# Minibinder substitutions against a Bacillus DUF1036 protein

The target is a DUF1036 domain-containing protein from an unclassified Bacillus.

Target sequence: MGLSFHNQTNEKIYVAIAYSDADCQSEGNIQWRKRGWWTITPNNTVLVWNGSANNKMFLYYAENDGPTRIWAGDRFTDLPRTAFNRCWTIPGGTDSRNLGLRLFTATADNFTMNLTP

Starting binder sequence: VSDDDYTAADMLFDMSALMNPEYLRQVRRTPEARRALRRQGRRVRRYFERNGLPPSPELARRIAEAEAMR

Here is the predicted structure of the unmutated complex.
Amino acid sequence: MGLSFHNQTNEKIYVAIAYSDADCQSEGNIQWRKRGWWTITPNNTVLVWNGSANNKMFLYYAENDGPTRIWAGDRFTDLPRTAFNRCWTIPGGTDSRNLGLRLFTATADNFTMNLTP
Amino acid sequence: VSDDDYTAADMLFDMSALMNPEYLRQVRRTPEARRALRRQGRRVRRYFERNGLPPSPELARRIAEAEAMR
Repeated sequence: MGLSFHNQTNEKIYVAIAYSDADCQSEGNIQWRKRGWWTITPNNTVLVWNGSANNKMFLYYAENDGPTRIWAGDRFTDLPRTAFNRCWTIPGGTDSRNLGLRLFTATADNFTMNLTP
Repeated sequence: VSDDDYTAADMLFDMSALMNPEYLRQVRRTPEARRALRRQGRRVRRYFERNGLPPSPELARRIAEAEAMR
């Protein structure tokens, strides 16, 4: 069970996600964790979060090399360029980008987000 | 996101962000983020209006600040 991403393109895709995490208590009651990066080669699927995804909210950001294709949304946070695992509100430091993530609710225990060209 | 696709869960996320001033200072650094925050304020306000719910005075203030962000 979990959240997976499937790469329907001919290029590598790099994915970051965010999800609710009670250990990330913050002022204003944002209890979300952000993690990256998973690399997904063309036509492959990667599991990025374990557990029942059904009726759970997630955020994600994805990009290919360049980038020339981006999957972005309008909920902003700092994403480090290197691997990270930190609470949503923690600043990214000097090598971070202020990026908008896409918010969605998964509809199955095993949910796959398809990244299309 | 259209109003038809904007859920209570979306609203709770956005409301929590608007109520966190340290987070807002961190993310309002770019014009794209500021535009997104204005949209978020508008969506939360419309959610309360659509559901006939008065926001708390503090939330109303945070919504107004977000919608005024430039």

All structures and binding effects described here are computed predictions, and none has been measured.

1. F13V changes a residue in the binder's first helix, where Phe13 lies against Trp32, Leu59, Arg75 and Trp88 of the target. The mutant is predicted to bind far worse than the starting design, which remains the incumbent, the best design so far. Val13 loses all of those partners and touches the target's Met57 and Leu103 instead. A short, branched side chain probably cannot reach the tryptophans or replace the broad face of a ring.

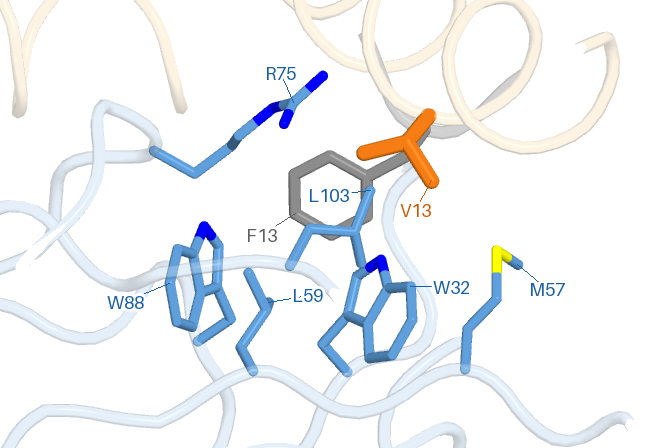
F13V near target Trp32, Leu59, Arg75 and Trp88, with the old side chain in gray, the new one in orange and target residues in blue. These views use one predicted model apiece and draw its polar contacts as dashes; the discussion ignores those that don't recur across predictions.

2. V1M+F13M+R29S replaces the binder's Val1, which has no lasting target contact, Phe13 in its largely hydrophobic site, and Arg29, a loop residue that forms a salt bridge with target Asp78. Together they are predicted to weaken binding greatly. The model cannot place this mutant reliably, so there are no new contacts to read. Losing the ring or the salt bridge could each matter.

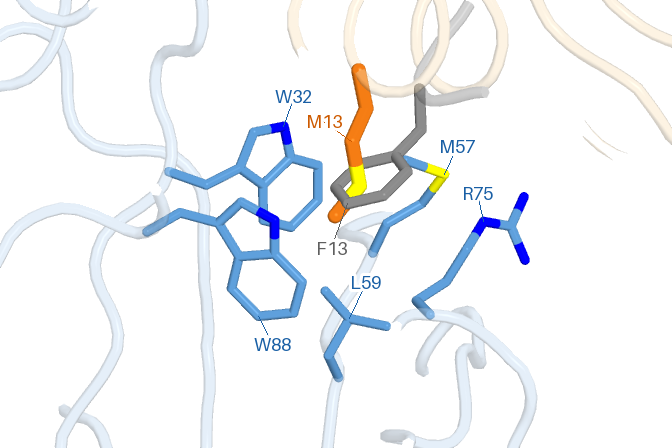
F13M with target Trp32, Met57, Leu59, Arg75 and Trp88.

3. D10E+F13Y+R39V lengthens the binder's Asp10, which touches target Leu103, adds a hydroxyl to Phe13, and removes the salt bridge from Arg39 in the third helix to target Asp74. By the model, this mutant is far less likely to bind, and its position on the target is uncertain. A hydroxyl may be hard to accommodate among the hydrophobic neighbors of position 13, but the substitutions cannot be judged separately here.

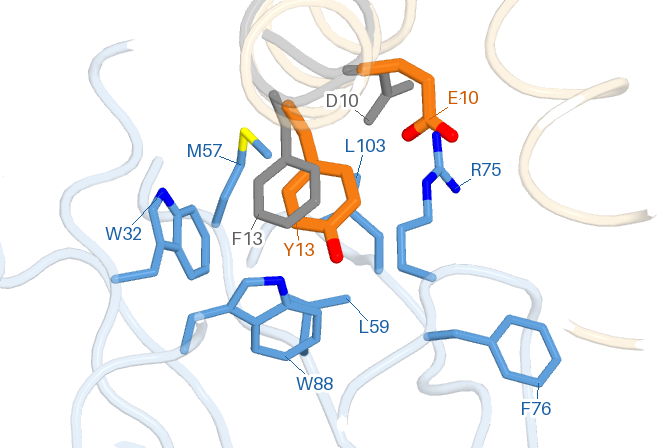
F13Y and D10E, laid onto the incumbent's pose, near target Trp32, Leu59, Arg75, Trp88 and Leu103.

4. E22Q+A36S+V44L alters the binder's second and third helices. Glu22 sits near the like charge of target Glu27, Ala36 rests against target Asp74 and Phe76, and Val44 has no consistent partner. Predicted binding is about the same, and the incumbent stays. Gln22 and Leu44 make no persistent contact, while Ser36 keeps the alanine's partners and adds a hydrogen bond to the Asp74 backbone. The effects may all be small, or they may cancel.

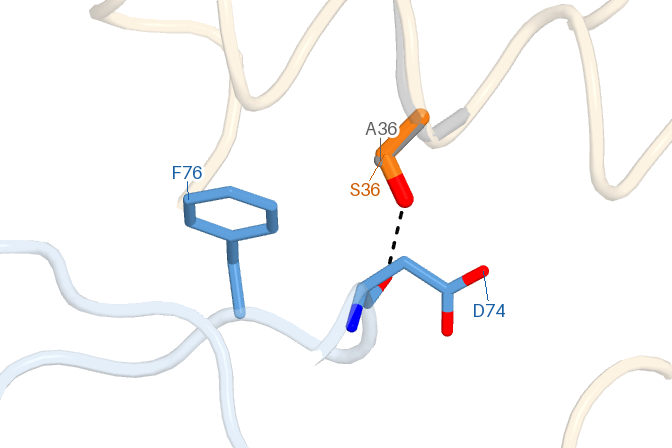
A36S beside target Asp74 and Phe76.

5. F13I puts an aliphatic side chain in place of the binder ring that meets target Trp32, Leu59, Arg75 and Trp88. The substitution is predicted to be very harmful. Ile13 keeps Trp32 and picks up Met57 and Leu103, but loses the rest. As with valine, hydrophobicity alone seems insufficient without the reach and flat shape of phenylalanine.

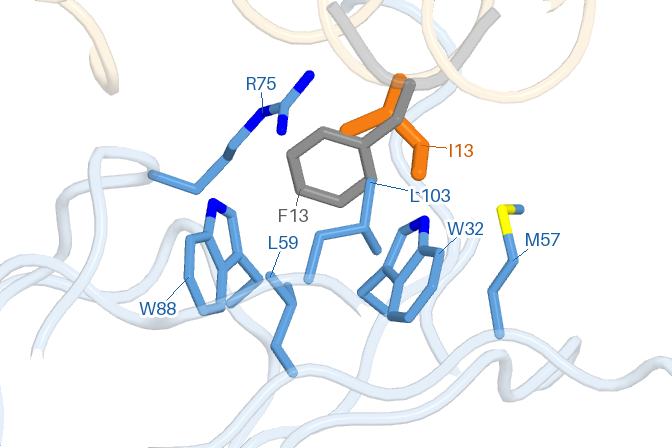
F13I among target Trp32, Met57, Leu59, Arg75, Trp88 and Leu103.

6. F13Y+R29M+R39M adds a hydroxyl to the binder's Phe13 and replaces the arginines that pair with target Asp78 and Asp74. The model predicts much worse binding and finds no dependable arrangement for the complex. Methionine keeps much of arginine's length but cannot form a salt bridge. Tyrosine at 13 is shared with mutant 3, although both mutants also remove Arg39, so the cause is unresolved.

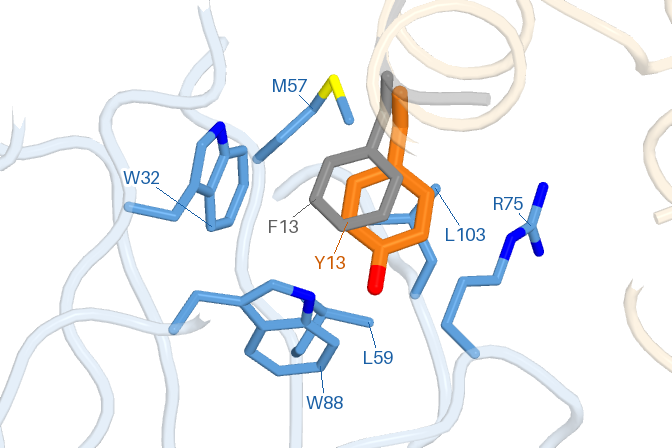
F13Y, laid onto the incumbent's pose, near target Trp32, Leu59, Arg75 and Trp88.

7. Y23R changes the binder's second helix, where Tyr23 contacts target Ile30, Trp88 and Thr89 and hydrogen bonds to the backbone of Phe76. This is predicted to weaken binding severely, and no trustworthy model of the complex emerges. A plausible reason is that a long, positively charged side chain suits this fairly nonpolar patch poorly, particularly with the target's Arg75 nearby.

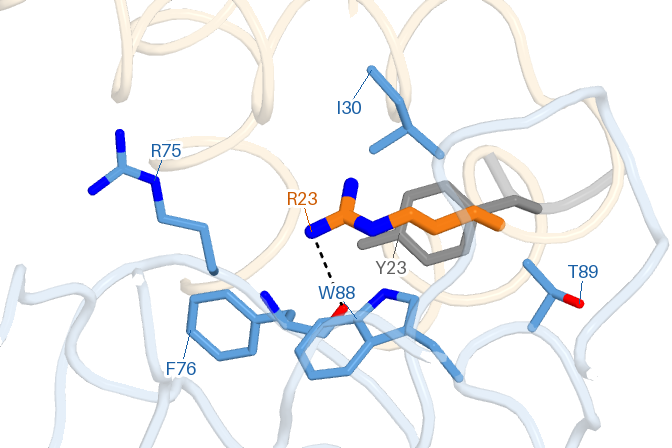
Y23R with target Ile30, Arg75, Phe76, Trp88 and Thr89.

8. A9D+E22D+A36Y replaces the binder's Ala9, which touches target Met57, shortens Glu22 near target Glu27, and enlarges Ala36 against target Asp74 and Phe76. The mutant is much less likely to bind, by the model. Asp9 still meets Met57, Asp22 has no regular partner, and Tyr36 adds Arg75 to the alanine's contacts. A charge against methionine or a bulky ring in an alanine's space could be responsible, but neither is tested alone.

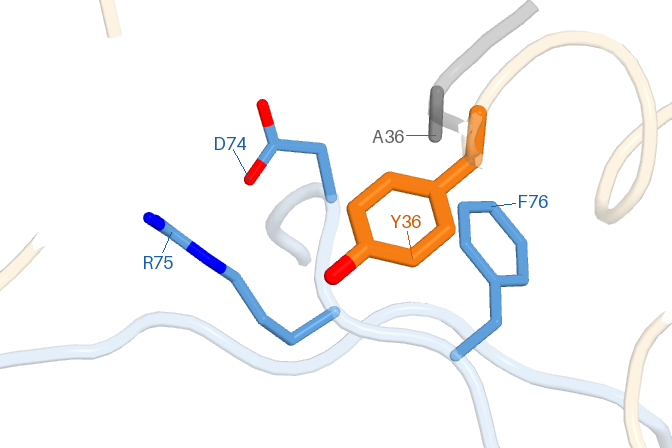
A36Y beside target Asp74, Arg75 and Phe76.

9. E22Q, this time alone, neutralizes the binder glutamate that lies close to target Glu27. It is predicted to strengthen binding, and this mutant becomes the incumbent. Gln22 forms no lasting contact, and the binder's Ser16 loses touch with target Ile30, so the gain probably comes from relieving charge repulsion. The same substitution brings no net gain in mutant 4, which suggests that A36S, V44L or both offset it there.

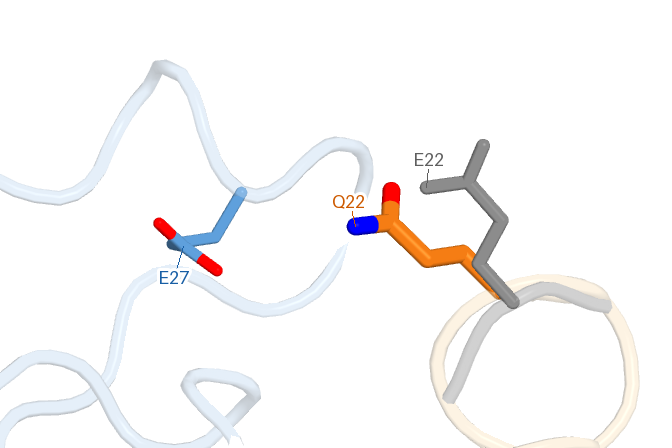
E22Q near target Glu27.

10. A33Y enlarges an alanine in the binder's third helix that sits against target Phe76. The mutant is predicted to bind far worse than the incumbent. Tyr33 touches Phe76, hydrogen bonds to its backbone and reaches target Asn98, but the binder's Val27 loses both of these residues, and Gln26 leaves target Pro91. The ring appears to gain its contacts by crowding out those of the second helix.

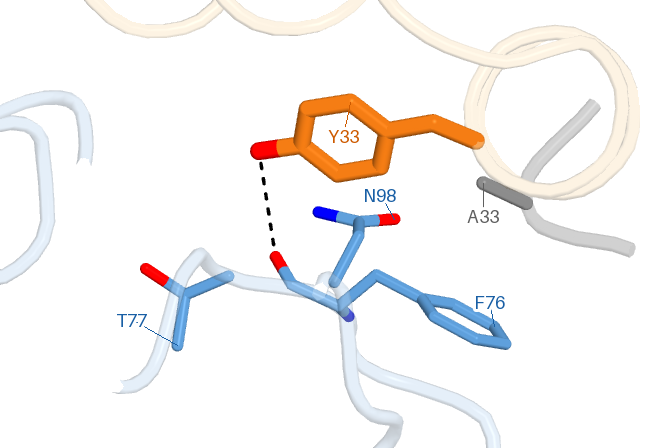
A33Y with target Phe76, Thr77 and Asn98.

11. Y6M replaces a tyrosine in the binder's N-terminal loop that only grazes target Arg75. The model makes this mutant far less likely to bind. Met6 has no consistent partner, and the second helix loses contacts, including the hydrogen bonds from Tyr23 to target Phe76 and from Val27 to target Asn98. The slight contact of Tyr6 does not explain so large an effect, though the ring might support the binder's own fold.

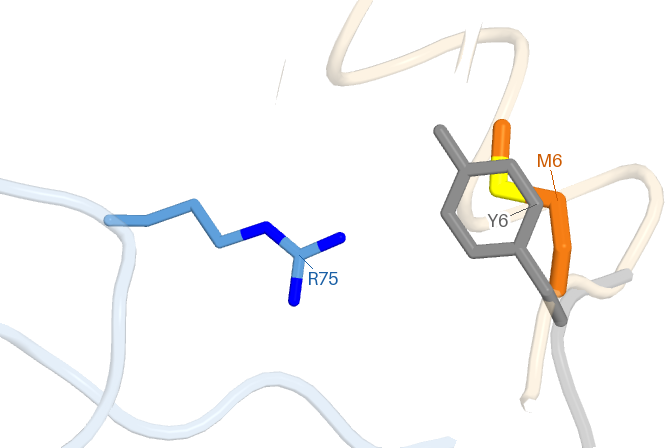
Y6M near target Arg75.

12. D10E adds a methylene to the binder's Asp10, which in the incumbent only brushes target Met57, Arg75 and Leu103. The substitution is predicted to be helpful and is carried forward with E22Q. Glu10 now lies against Leu103. Its extra reach may improve packing while keeping the charge, and glutamate also generally suits a helix better than aspartate. This makes D10E an unlikely cause of the result in mutant 3.

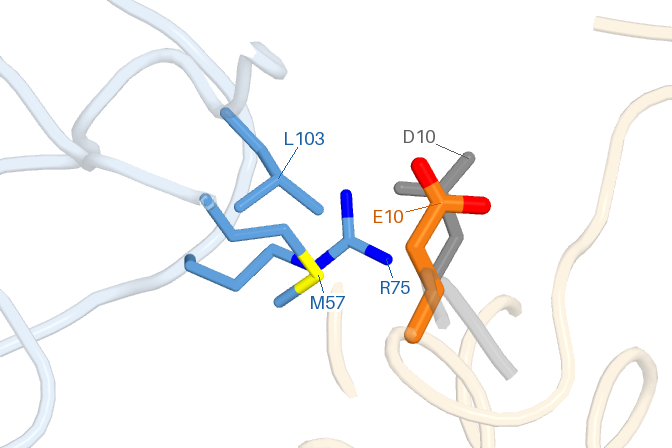
D10E with target Met57, Arg75 and Leu103.

13. Y23V shrinks the binder's Tyr23, which contacts target Ile30, Trp88 and Thr89 and hydrogen bonds to Trp88 and the Phe76 backbone. The change is predicted to be harmless, but with no clear gain it is not kept. Val23 retains only Thr89. Meanwhile the binder's Ser16 regains target Ile30, and Gln26 forms hydrogen bonds to target Thr77 and the Asp78 backbone, which may compensate. Arginine's result at this position therefore probably reflects its charge or length more than the missing ring.

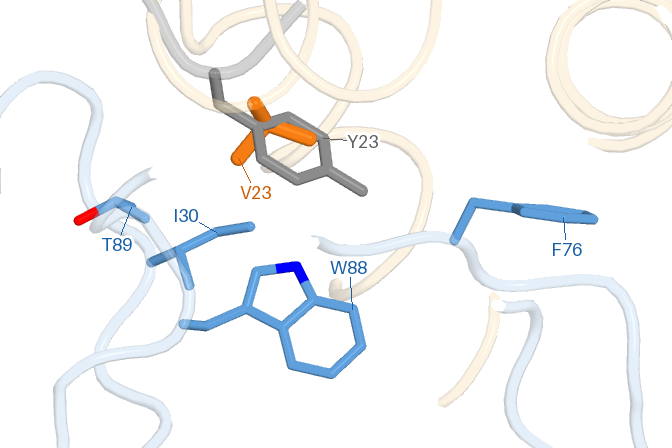
Y23V with target Ile30, Phe76, Trp88 and Thr89.

14. A36V adds two methyl groups to the binder's Ala36, which rests against target Asp74 and Phe76. The mutant is predicted to bind worse. Val36 has the same partners and nothing else shifts, so the contacts offer no explanation. A branched side chain may fit tightly here, and valine favors helices less than alanine does. A preference for small residues would also fit the serine and tyrosine mutants, though both carry other substitutions.

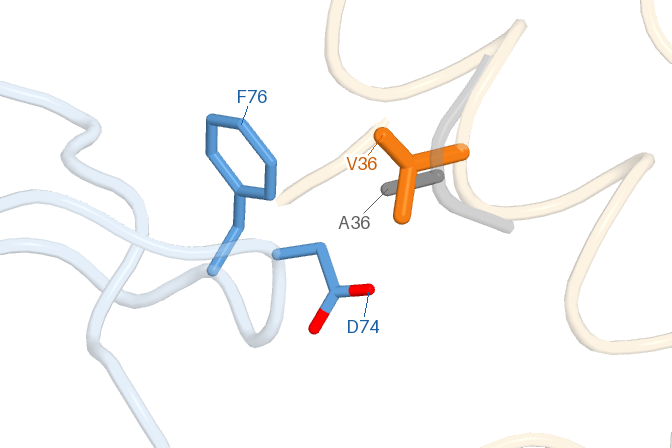
A36V beside target Asp74 and Phe76.

15. D14E lengthens the aspartate in the binder's first helix that forms a salt bridge with target Arg75. It is predicted to weaken binding sharply. Glu14 keeps the bridge, but the binder's Phe13 loses contact with Arg75, Gln40 loses its hydrogen bond to the target's Asp74 backbone, and Val27 loses its bond to target Asn98. The longer acid may hold Arg75 in a position that suits the surrounding interface less well.

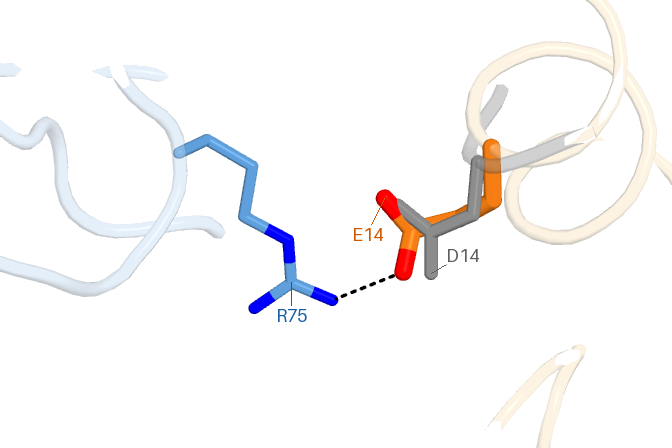
D14E with target Arg75.

16. T30H+R39V+R43Y replaces the binder's Thr30, a loop residue in faint contact with target Asn98, and two third-helix arginines that form salt bridges with target Asp74. Arg43 also lies near the like charge of target Arg75. The mutant is predicted to bind better and becomes the incumbent, with all three substitutions kept. His30 rests against Asn98, while Val39 and Tyr43 have no lasting partners. The binder's Phe13 adds target Met57 and Gln26 gains hydrogen bonds to target Thr77 and Asp78, although Glu10 leaves target Leu103. Better loop packing or less repulsion from Arg75 may outweigh the lost bridges, but no single substitution can be credited.

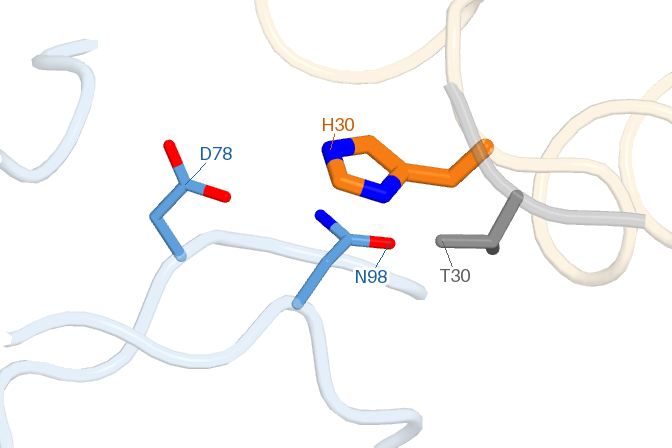
T30H with target Asp78 and Asn98.

17. Q26T shortens the binder's Gln26, in the second helix, which hydrogen bonds to target Thr77 and the backbones of Asp78 and Thr89 and lies against Asp78 and Pro91. By the model, the mutant is about as likely to bind, and the incumbent stays. Thr26 keeps only Pro91, while the binder's Ser16 regains target Ile30. The glutamine's hydrogen bonds seem to add little overall, perhaps because water can satisfy the same groups.

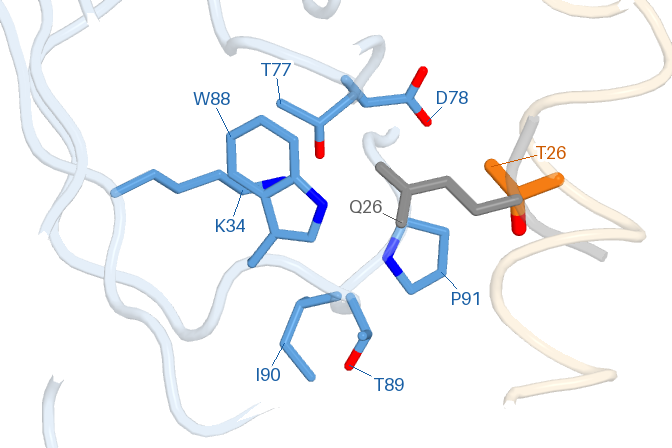
Q26T near target Thr77, Asp78, Thr89 and Pro91.

The best design is mutant 16, which carries D10E+E22Q+T30H+R39V+R43Y. It is predicted to bind far better than the starting design, and its interface is modelled with confidence.

Final binder sequence: VSDDDYTAAEMLFDMSALMNPQYLRQVRRHPEARRALRVQGRYVRRYFERNGLPPSPELARRIAEAEAMR

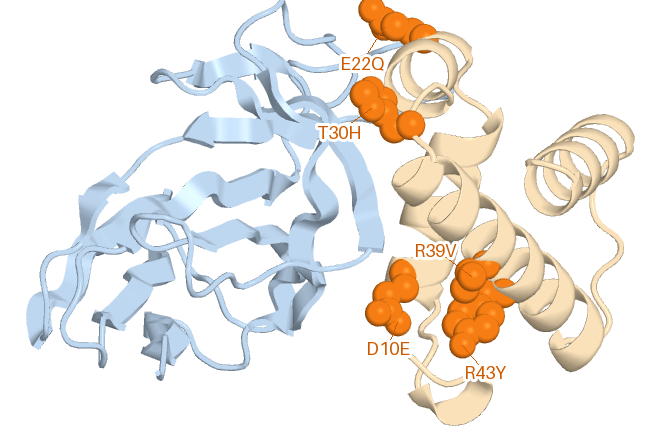
The final complex, with the target in pale blue, the binder in pale orange and side chains that differ from the start as orange spheres.

Against this target, the predictions favor phenylalanine at binder position 13, set among the target's Trp32, Met57, Leu59, Arg75 and Trp88. Branched aliphatic residues are poor replacements, and methionine and tyrosine fare badly in the combinations tried. Nearby, the model prefers the short Asp14 as the partner for target Arg75, the longer glutamate at 10, and tyrosine over methionine at 6.

Around target Phe76, the predictions favor close packing by the binder's Val27, Ala33 and Ala36, and argue against adding bulk at 33 or 36. Binder position 22, near target Glu27, is better as a neutral amide than as glutamate. Position 23 accepts tyrosine or valine but not arginine, and 26 accepts glutamine or threonine. His30, Val39 and Tyr43 are favored as a set, so the binder's salt bridges to target Asp74 appear dispensable in that setting. Overall, the model favors a well-fitted aromatic anchor, small residues where the surfaces meet closely and no like charges facing each other, while extra hydrogen bonds alone are a poor guide to predicted binding.